A nanobody against a Photobacterium gas vesicle protein

The starting design was a 126-residue nanobody (VHH) set against a gas vesicle protein from Photobacterium, possibly a single domain of it. All structures and effects described here were predicted by computation and judged at the binding interface, not measured. Residues are numbered sequentially along each chain, not by an antibody convention.

Target sequence: MEPTKELEQQEELEQQEIALTEVIENIDMELAFLVNLVNKSKSEIGISLNIGGFLVTGMLIGGEKYFKLFGDSFASAFKSEDDIASIQELYKGKSSTYTKEINIDFISYIHLEDAKFYNGNGGPVINHSTLWRGKLSDVSGYFLGNIV

Starting nanobody: QVQLVESGGGSVQAGGSLRLSCAASGNISDFIYVGWFRQAPGKEREGVAALNTKVKSTYYADSVKGRFTVSLDNAKNTVYLQMNSLKPEDTALYYCAAADTFYFYSPLSPDFYDYWGQGTQVTVSA

The predicted pose of the binder on its target:
């Protein structure tokens, strides 16, 4: 196969992805692919993850939604309108990075809405759901769907 | 003790409009999130619309975007849900809920709301 400009560009993107994976280590590239799809399509998918001896189950969401929701909640803790506005703008900036074509966070982090934690005995660890952000390199396994 | 009281429910034909009101016994702007939820018979309670009173953001379930609008009137201490283009699928008991503590909520998740009204029935006939 003779390289062309389009083939050369595709090969560079593939080598960049392989190099990033090797630098990060232990990332399940199929999970990273799902995270990337959710970030781009703004779809939401029920998922369960094995992390640090816990089963974490919730709705897989994109970083754009995560940082919007996080930013609104965090800004609400401030009293000054100037501080509220500054925090909102900061997190709007973080949220907007997920509308760009390439973002390292697509293969570094995973975001859940309504996340619940279960220990090895199957009991819940906390009494309610939460927003959650985790490192993809810390996920040892996953399956689609929520655990009841 | 904070009390939330919903009003404005009733029966309407498909395509019609209703406006629900939620009045609070205290200052409703002291809550971080105020939201509208609904429960149809045999279904789980689901989030419909919510607002963050500090940052003024609003949140809507996909099923109601473009048809429903949540708003706050500080002078009347009231949160409204304007429901337009109603469908039979919107038939449910509608609840107002509020949260005065926050830890990174999903605004349409009922699990994080601490204060609930008793509900007002909305019935949409075909």
């Amino acid at each position: 196969m003779e390289p062309t400009k389009e083939l050369e560009q595709q090969e560079e993107l593939e080598q960049q992805e392989i190099a990033l994976t090797e630098v990060i280590e232990n990332i399940d590239m199929e999970l990273a692919f799902l995270v990337n799809l959710v970030n781009k399509s703004k779809s939401e998918i029920g998922i369960s993850l094995n992390i640090g001896g816990f089963l974490v189950t919730g709705m897989l969401i994109g970083g754009e939604k995560y940082f919007k929701l996080f930013g609104d909640s965090f800004a609400s803790a401030f009293k000054s309108e100037d501080d509220i506005a500054s925090i909102q703008e900061l997190y709007k900036g973080k949220s907007s990075t997920y509308t760009k074509e390439i973002n390292i966070d697509f293969i570094s982090y995973i975001h859940l809405e309504d996340a619940k934690f279960y220990n090895g005995n199957g009991g819940p660890v906390i009494n309610h759901s939460t927003l959650w952000r985790g490192k993809l390199s810390d996920v040892s396994g996953y399956f689609l769907g929520n655990i009841v | 003790q904070v009390q939330l009281v919903e009003s404005g429910g009733g029966s309407v034909q498909a395509g019609g409009s209703l406006r629900l009101s939620c009045a609070a016994s205290g200052n409703i702007s002291d809550f971080i999130y105020v939201g509208w939820f609904r429960q149809a018979p045999g279904k789980e309670r689901e989030g419909v619309a919510a607002l963050n009173t500090k940052v003024k953001s609003t949140y809507y379930a996909d099923s109601v975007k473009g048809r429903f609008t949540v708003s706050l009137d500080n002078a009347k201490n009231t949160v409204y849900l304007q429901m337009n283009s109603l469908k039979p699928e919107d038939t449910a008991l509608y609840y107002c809920a509020a949260a005065d503590t926050f830890y990174f909520y999903s605004p349409l998740s009922p699990d994080f709301y601490d204060y609930w009204g008793q509900g007002t029935q909305v019935t949409v006939s075909a």

The nanobody lay across the target helix that carries K68 to A77. From CDR2, N52, S57 and Y59 hydrogen-bonded to target D72, and V55 rested against it. N52 and K54 also met target S76, while Y33 of CDR1 bonded to target S73. CDR3 covered the helix with F102, F104 and P107 and reached beyond it to target E113, D114 and L131. Each mutant was made from, and compared with, the best design so far, called the template.

1. The first mutant combined I32Y, V55L and S109G. In the template, I32 grazed target S76, V55 lay against target D72, A75 and Q88, and S109 hydrogen-bonded to target D114. With these edits, predicted binding went down steeply, and the template was kept. No reliable pose emerged, so the new contacts could not be read. Added bulk at 32 or 55, or the missing hydroxyl at 109, could each have been responsible.

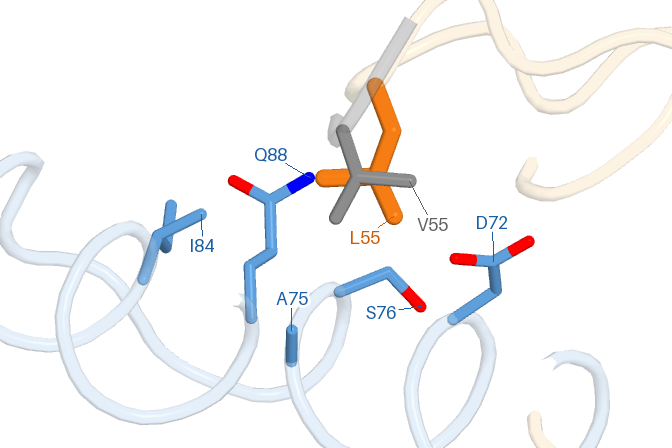
The V55L edit near target D72, A75, S76, I84 and Q88, with the old side chain in gray, the new one in orange and target residues in blue. Only one of the repeated predictions is pictured each time, with dashes for its possible hydrogen bonds; the text goes by what most predictions agree on, which may be fewer bonds.

2. The edit Y59S shortened a CDR2 tyrosine that leaned on target L69 and hydrogen-bonded to target D72. For Y59S, computed binding to the target was far lower, and the edit was discarded. The mutant could not be placed on the target with any certainty. Serine keeps a hydroxyl but holds it close to the backbone, so it probably could neither reach the aspartate nor cover the leucine as the ring had.

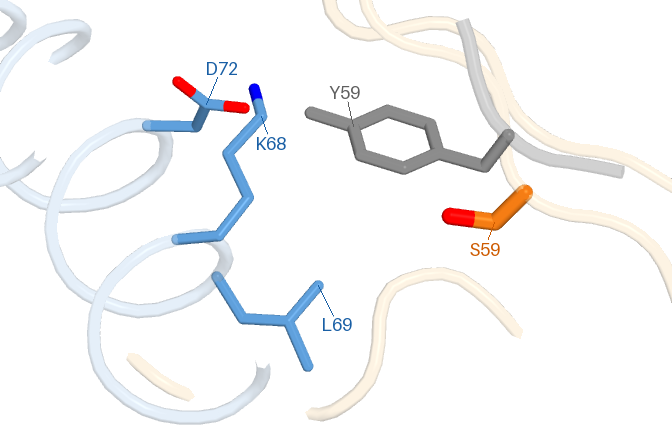
The Y59S edit with target K68, L69 and D72.

3. The edit F104H changed a CDR3 phenylalanine that nestled against target F70, F74 and L131 and shared a backbone-to-backbone hydrogen bond with L131. Under F104H, the predicted affinity moved upward, and this mutant became the template. H104 kept the backbone bond but gave up the hydrophobic contacts, and binder N52 lost its bond to the backbone of target D72. These losses did not explain the gain. A smaller, polar ring may have been easier to accommodate beside the target's loop.

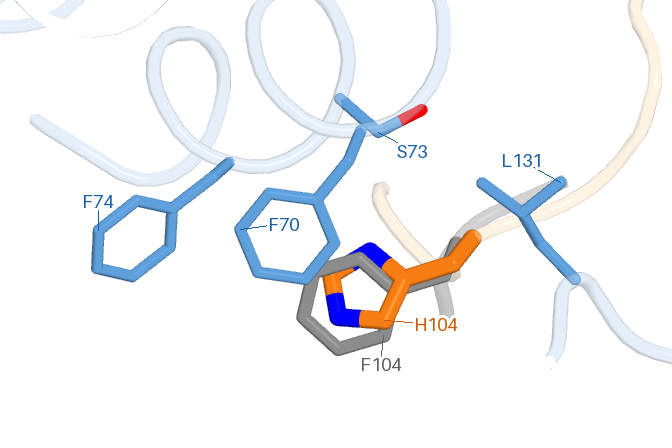
The F104H edit with target F70, S73, F74 and L131.

4. The edit Y59N put an amide in place of the tyrosine, which in the new template touched target K68, L69 and D72 and hydrogen-bonded to D72. The Y59N mutant was predicted to bind far less avidly than the template and was set aside. N59 only brushed L69 and made no bond to D72. Binder F112 gained contacts with target H128, S129 and T130, evidently without making up the loss. As with serine, a short polar side chain seemed unable to replace the reach and flat surface of tyrosine.

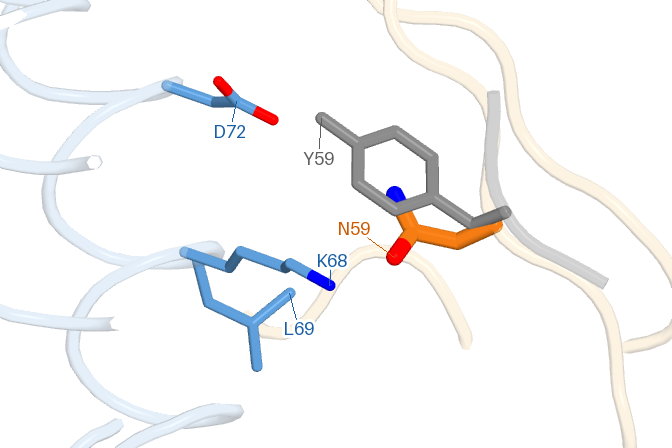
The Y59N edit with target K68, L69 and D72.

5. The edit V55L was next made alone, at a valine that sat against target D72 and Q88. Following V55L, the nanobody was predicted to bind much more weakly, and valine was retained. L55 kept both contacts and added target A75. Binder K54 gained hydrogen bonds to the backbone of target S76 and F78, and binder F112 met target H128. The contacts therefore did not account for the drop. The site may have preferred a compact side chain branched at the beta carbon, and this edit could have been enough to undermine the first mutant.

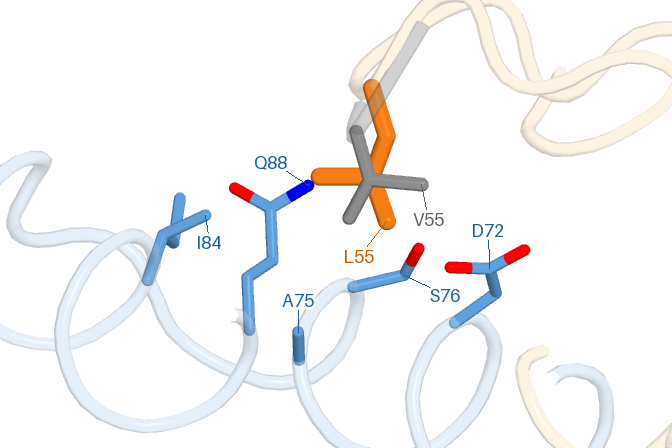
The V55L edit with target D72, A75, S76, I84 and Q88.

6. This mutant joined Y59N, F102N and P107A. Y59 had spanned target K68, L69 and D72, F102 had touched target A77, and P107 had rested on target L69. With the three edits, modelled binding went down sharply, and none was kept. The prediction settled on no dependable pose. Since Y59N had been very damaging alone, the result said little about the other two edits, although all three removed nonpolar surface from the helix.

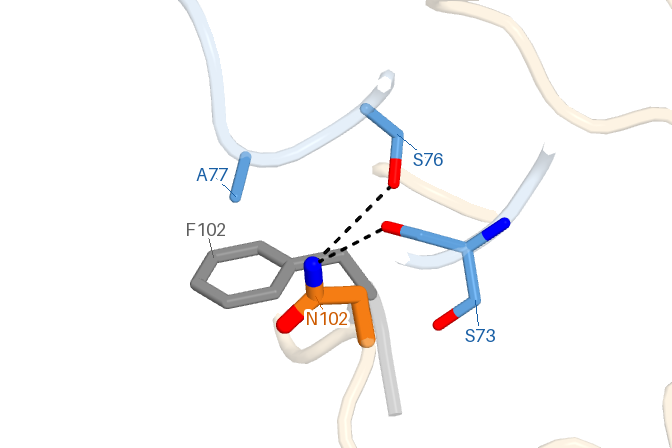
The F102N edit with target S73, S76 and A77.

7. The edits S57N, H104K and S109Q were made together. S57 had hydrogen-bonded to target D72, H104 to the backbone of target L131, and S109 to target D114. For this mutant, predicted binding was far lower, and the template stood. N57 still bonded to D72, but K104 merely skimmed target S73 and Q109 found no lasting partner. Binder Y59 lost its hold on target L69 and D72, and binder Y33 its bond to S73, although binder I32, F102 and F112 gained contacts. Changes so widespread suggested that the nanobody had shifted on the helix, with no single edit identifiable as the cause.

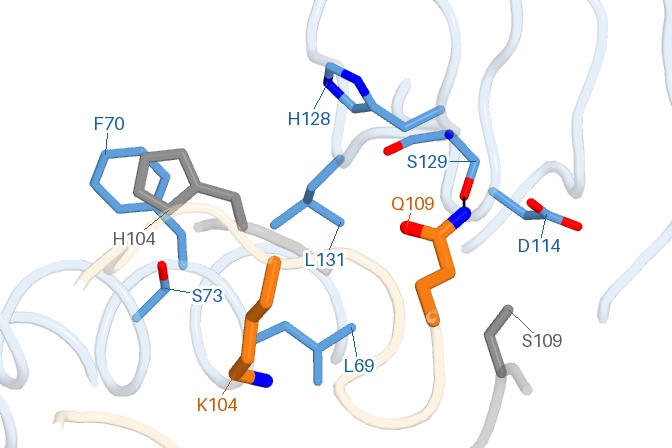
The H104K and S109Q edits with target L69, F70, S73, D114, H128, S129 and L131.

8. The edit F102S removed a CDR3 ring whose contact in the template was target A77. Under F102S, the computed affinity hardly moved, and the template remained as it was. S102 lay against target S76 and A77 and hydrogen-bonded through its backbone to target S73, while binder Y33 lost its bond to S73. The ring appeared dispensable, perhaps because the small side chains on this stretch of helix offered it little to bury.

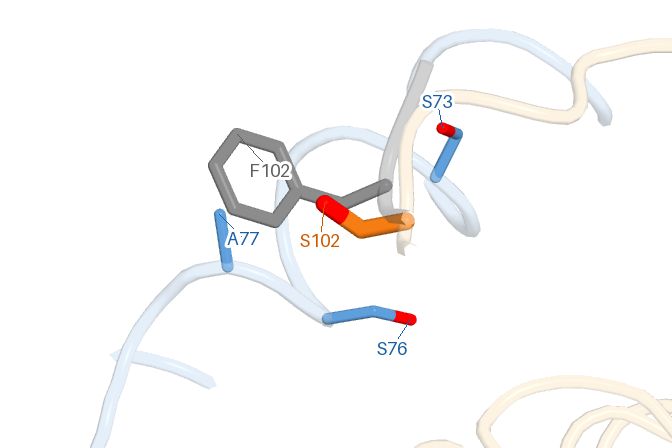
The F102S edit with target S73, S76 and A77.

9. This mutant carried S57K, Y59F and Y103K. S57 and Y59 had both hydrogen-bonded to target D72, Y59 had also covered target K68 and L69, and Y103 had made no consistent contact. The mutant was expected to bind far less avidly than the template, and its edits were dropped. No trustworthy pose was found. Phenylalanine lacks the hydroxyl that bonded to D72, and lysine, despite its complementary charge, may have been too long for position 57. Neither explanation was tested separately.

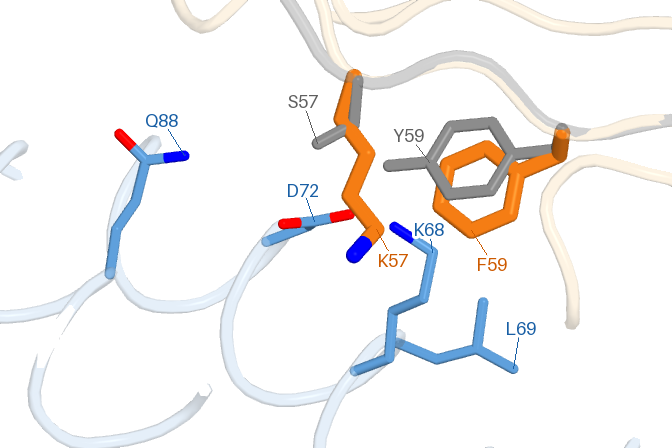
The Y59F and S57K edits, laid onto the earlier design's pose, with target K68, L69, D72 and Q88.

10. The edit S106H enlarged a CDR3 serine that made only glancing contact with target E113 and D114. Following S106H, the nanobody was predicted to bind more weakly, so the edit was not adopted. H106 touched both acidic residues and hydrogen-bonded to E113, and the backbone of binder V55 gained a bond to target Q88. The added contacts left the decline unexplained. A largely neutral histidine may have screened the carboxylates from water without offering a balancing charge.

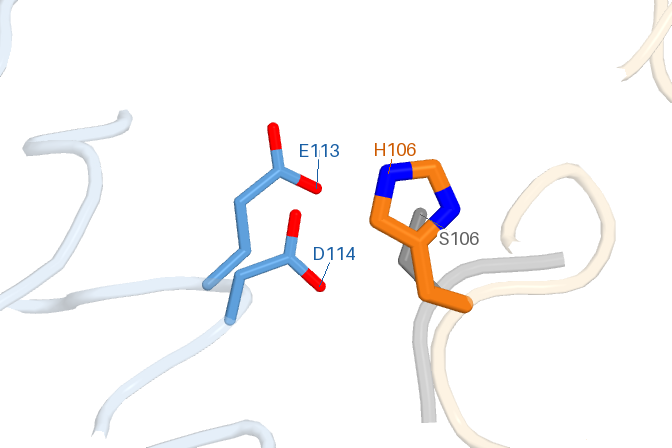
The S106H edit with target E113 and D114.

11. The edits V55T, Y105P and S106R were combined. V55 had lain against target D72 and Q88, Y105 had lightly touched target S73 and T130, and S106 had grazed target E113 and D114. With these edits, predicted binding went up, and the mutant became the template. T55 hydrogen-bonded to D72 and, through its backbone, to Q88, and also touched target A75 and I84. P105 settled against target L69 and S73. R106 lay along both acidic residues and formed a salt bridge with D114. Binder Y33 switched its hydrogen bond from S73 to D72, and binder N52 bonded to D72 as well. Threonine added a hydroxyl within the shape of valine, proline may have stiffened the loop, and arginine matched the acidic patch. Each could have helped, but their shares were not separated.

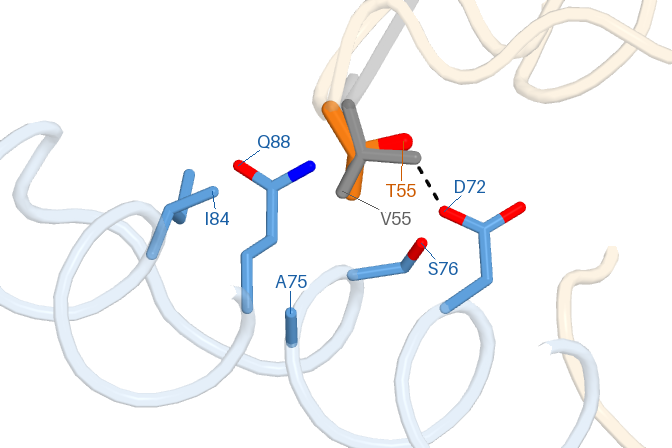
The V55T edit with target D72, A75, S76, I84 and Q88.

12. This mutant made F102V with the reversions H104F and R106S. In the new template, F102 covered target S73, S76 and A77, H104 hydrogen-bonded to target T130 and the backbone of L131, and R106 touched target E113 and paired with D114. For these edits, computed binding was lower, and the template was kept. V102 lost A77, and F104 touched target H128 and T130 without either of histidine's bonds. S106 hydrogen-bonded to both acids but could form no salt bridge. Binder K54 also lost its bonds to the backbone of target S76 and F78. Weaker polar anchoring was a plausible cause, though it could not be assigned to one edit.

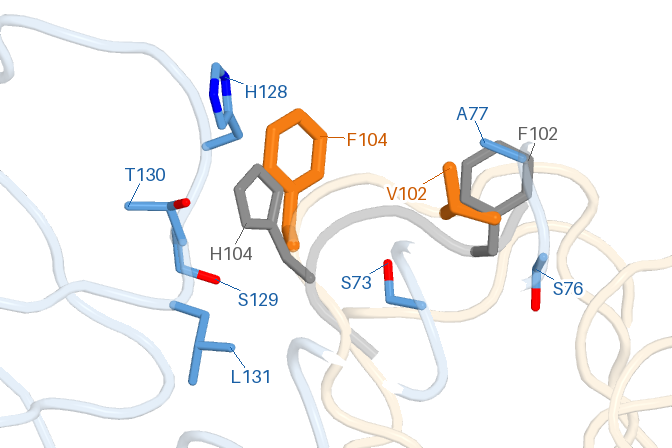
The H104F and F102V edits with target S73, S76, A77, H128, S129, T130 and L131.

13. Here T101E accompanied H104F and R106S. T101 had no regular partner on the target, whereas H104 bonded to target T130 and L131 and R106 paired with target D114. Under these edits, the predicted affinity moved downward, and they were not carried forward. E101 likewise stayed clear of the target. F104 again touched target H128 and T130 without hydrogen bonds, S106 bonded to target E113 and D114, and binder T55 lost contact with target I84. Because F102 was intact, the result pointed toward the two reversions, though an effect of the added negative charge could not be excluded.

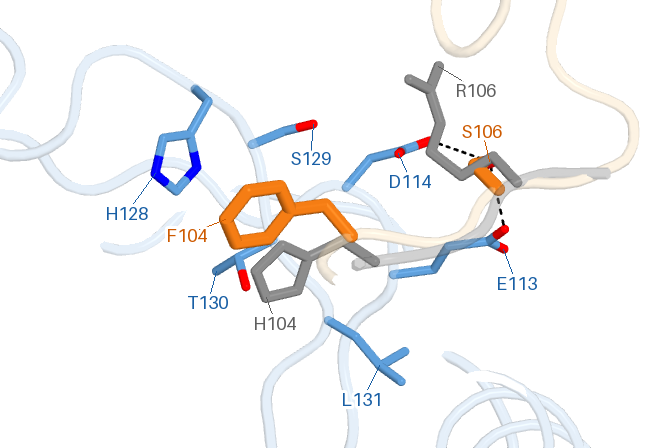
The H104F and R106S edits with target E113, D114, H128, S129, T130 and L131.

14. This mutant combined T101E, F102V and R106S. T101 had stood apart from the target, F102 had covered target S73, S76 and A77, and R106 had met target E113 and D114. The mutant was predicted to bind less avidly than the template, which stayed in place. E101 again found no partner, V102 kept only a backbone bond to S73, and S106 replaced the salt bridge with hydrogen bonds. Binder H104 and P105 gained contacts along the target's H128 to L131 stretch, while binder K54 lost its bonds and T55 lost target I84. R106S was the one edit shared by this mutant and the preceding two, which suggested, without isolating the effect, that arginine mattered.

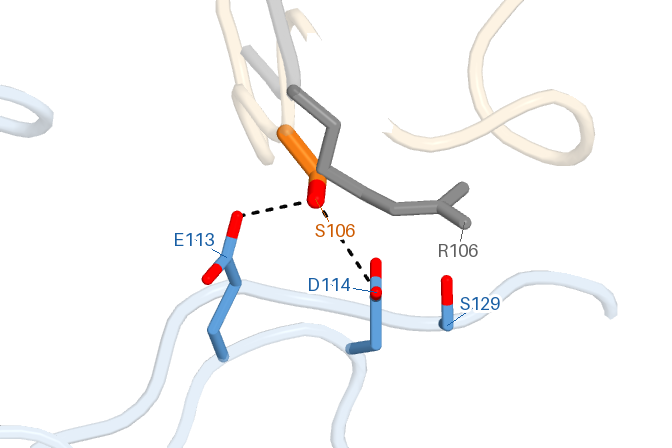
The R106S edit with target E113, D114 and S129.

15. The edit S57H placed a ring where a CDR2 serine hydrogen-bonded to target D72. Following S57H, the nanobody was predicted to bind much more weakly, and serine was retained. H57 bonded to both D72 and target Q88. Across the interface, however, binder H104 traded its bond to the backbone of target L131 for one to H128, and binder R106 lost contact with target E113. Extra bulk beside D72 may have nudged the whole nanobody out of position, in keeping with the poor predictions for the mutants carrying asparagine or lysine here.

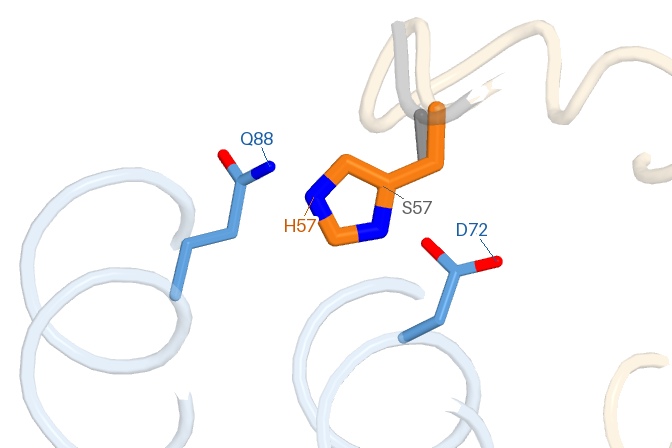
The S57H edit with target D72 and Q88.

The best design overall was mutant 11, which differed from the start by V55T, F104H, Y105P and S106R. It was predicted to bind better than the starting nanobody, and its interface was modelled with confidence.

Final nanobody: QVQLVESGGGSVQAGGSLRLSCAASGNISDFIYVGWFRQAPGKEREGVAALNTKTKSTYYADSVKGRFTVSLDNAKNTVYLQMNSLKPEDTALYYCAAADTFYHPRPLSPDFYDYWGQGTQVTVSA

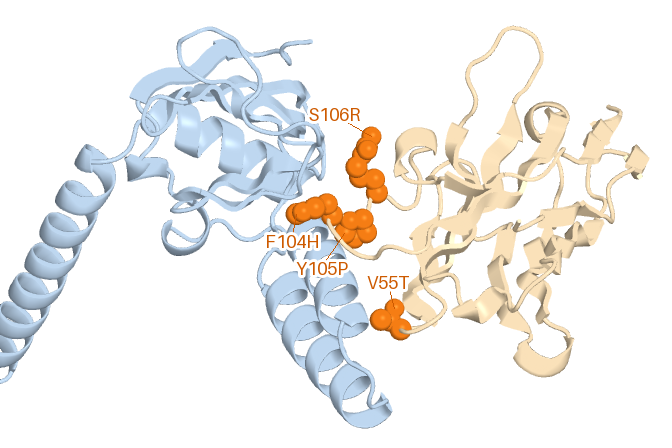
The whole final complex, with the target in pale blue, the binder in pale orange and the side chains that differ from the start as orange spheres.

The predictions favored a binder that surrounded target D72 with neutral hydrogen-bond donors, supplied here by Y33, N52, T55, S57 and Y59. Binder position 59 called for tyrosine, whose ring covered target K68 and L69 while its hydroxyl reached D72. Position 57 did best with serine, and position 55 with a compact, beta-branched side chain, threonine in the best design. In CDR3, the predictions favored histidine at 104 beside target T130 and L131. As part of a combination, they also favored proline at 105, joining P107 on target L69, and arginine at 106 against target E113 and D114. Position 102 tolerated serine. They weighed against shortening Y59, enlarging positions 55 or 57, and placing histidine at 106, and those enlargements showed that added contacts alone did not ensure stronger predicted binding.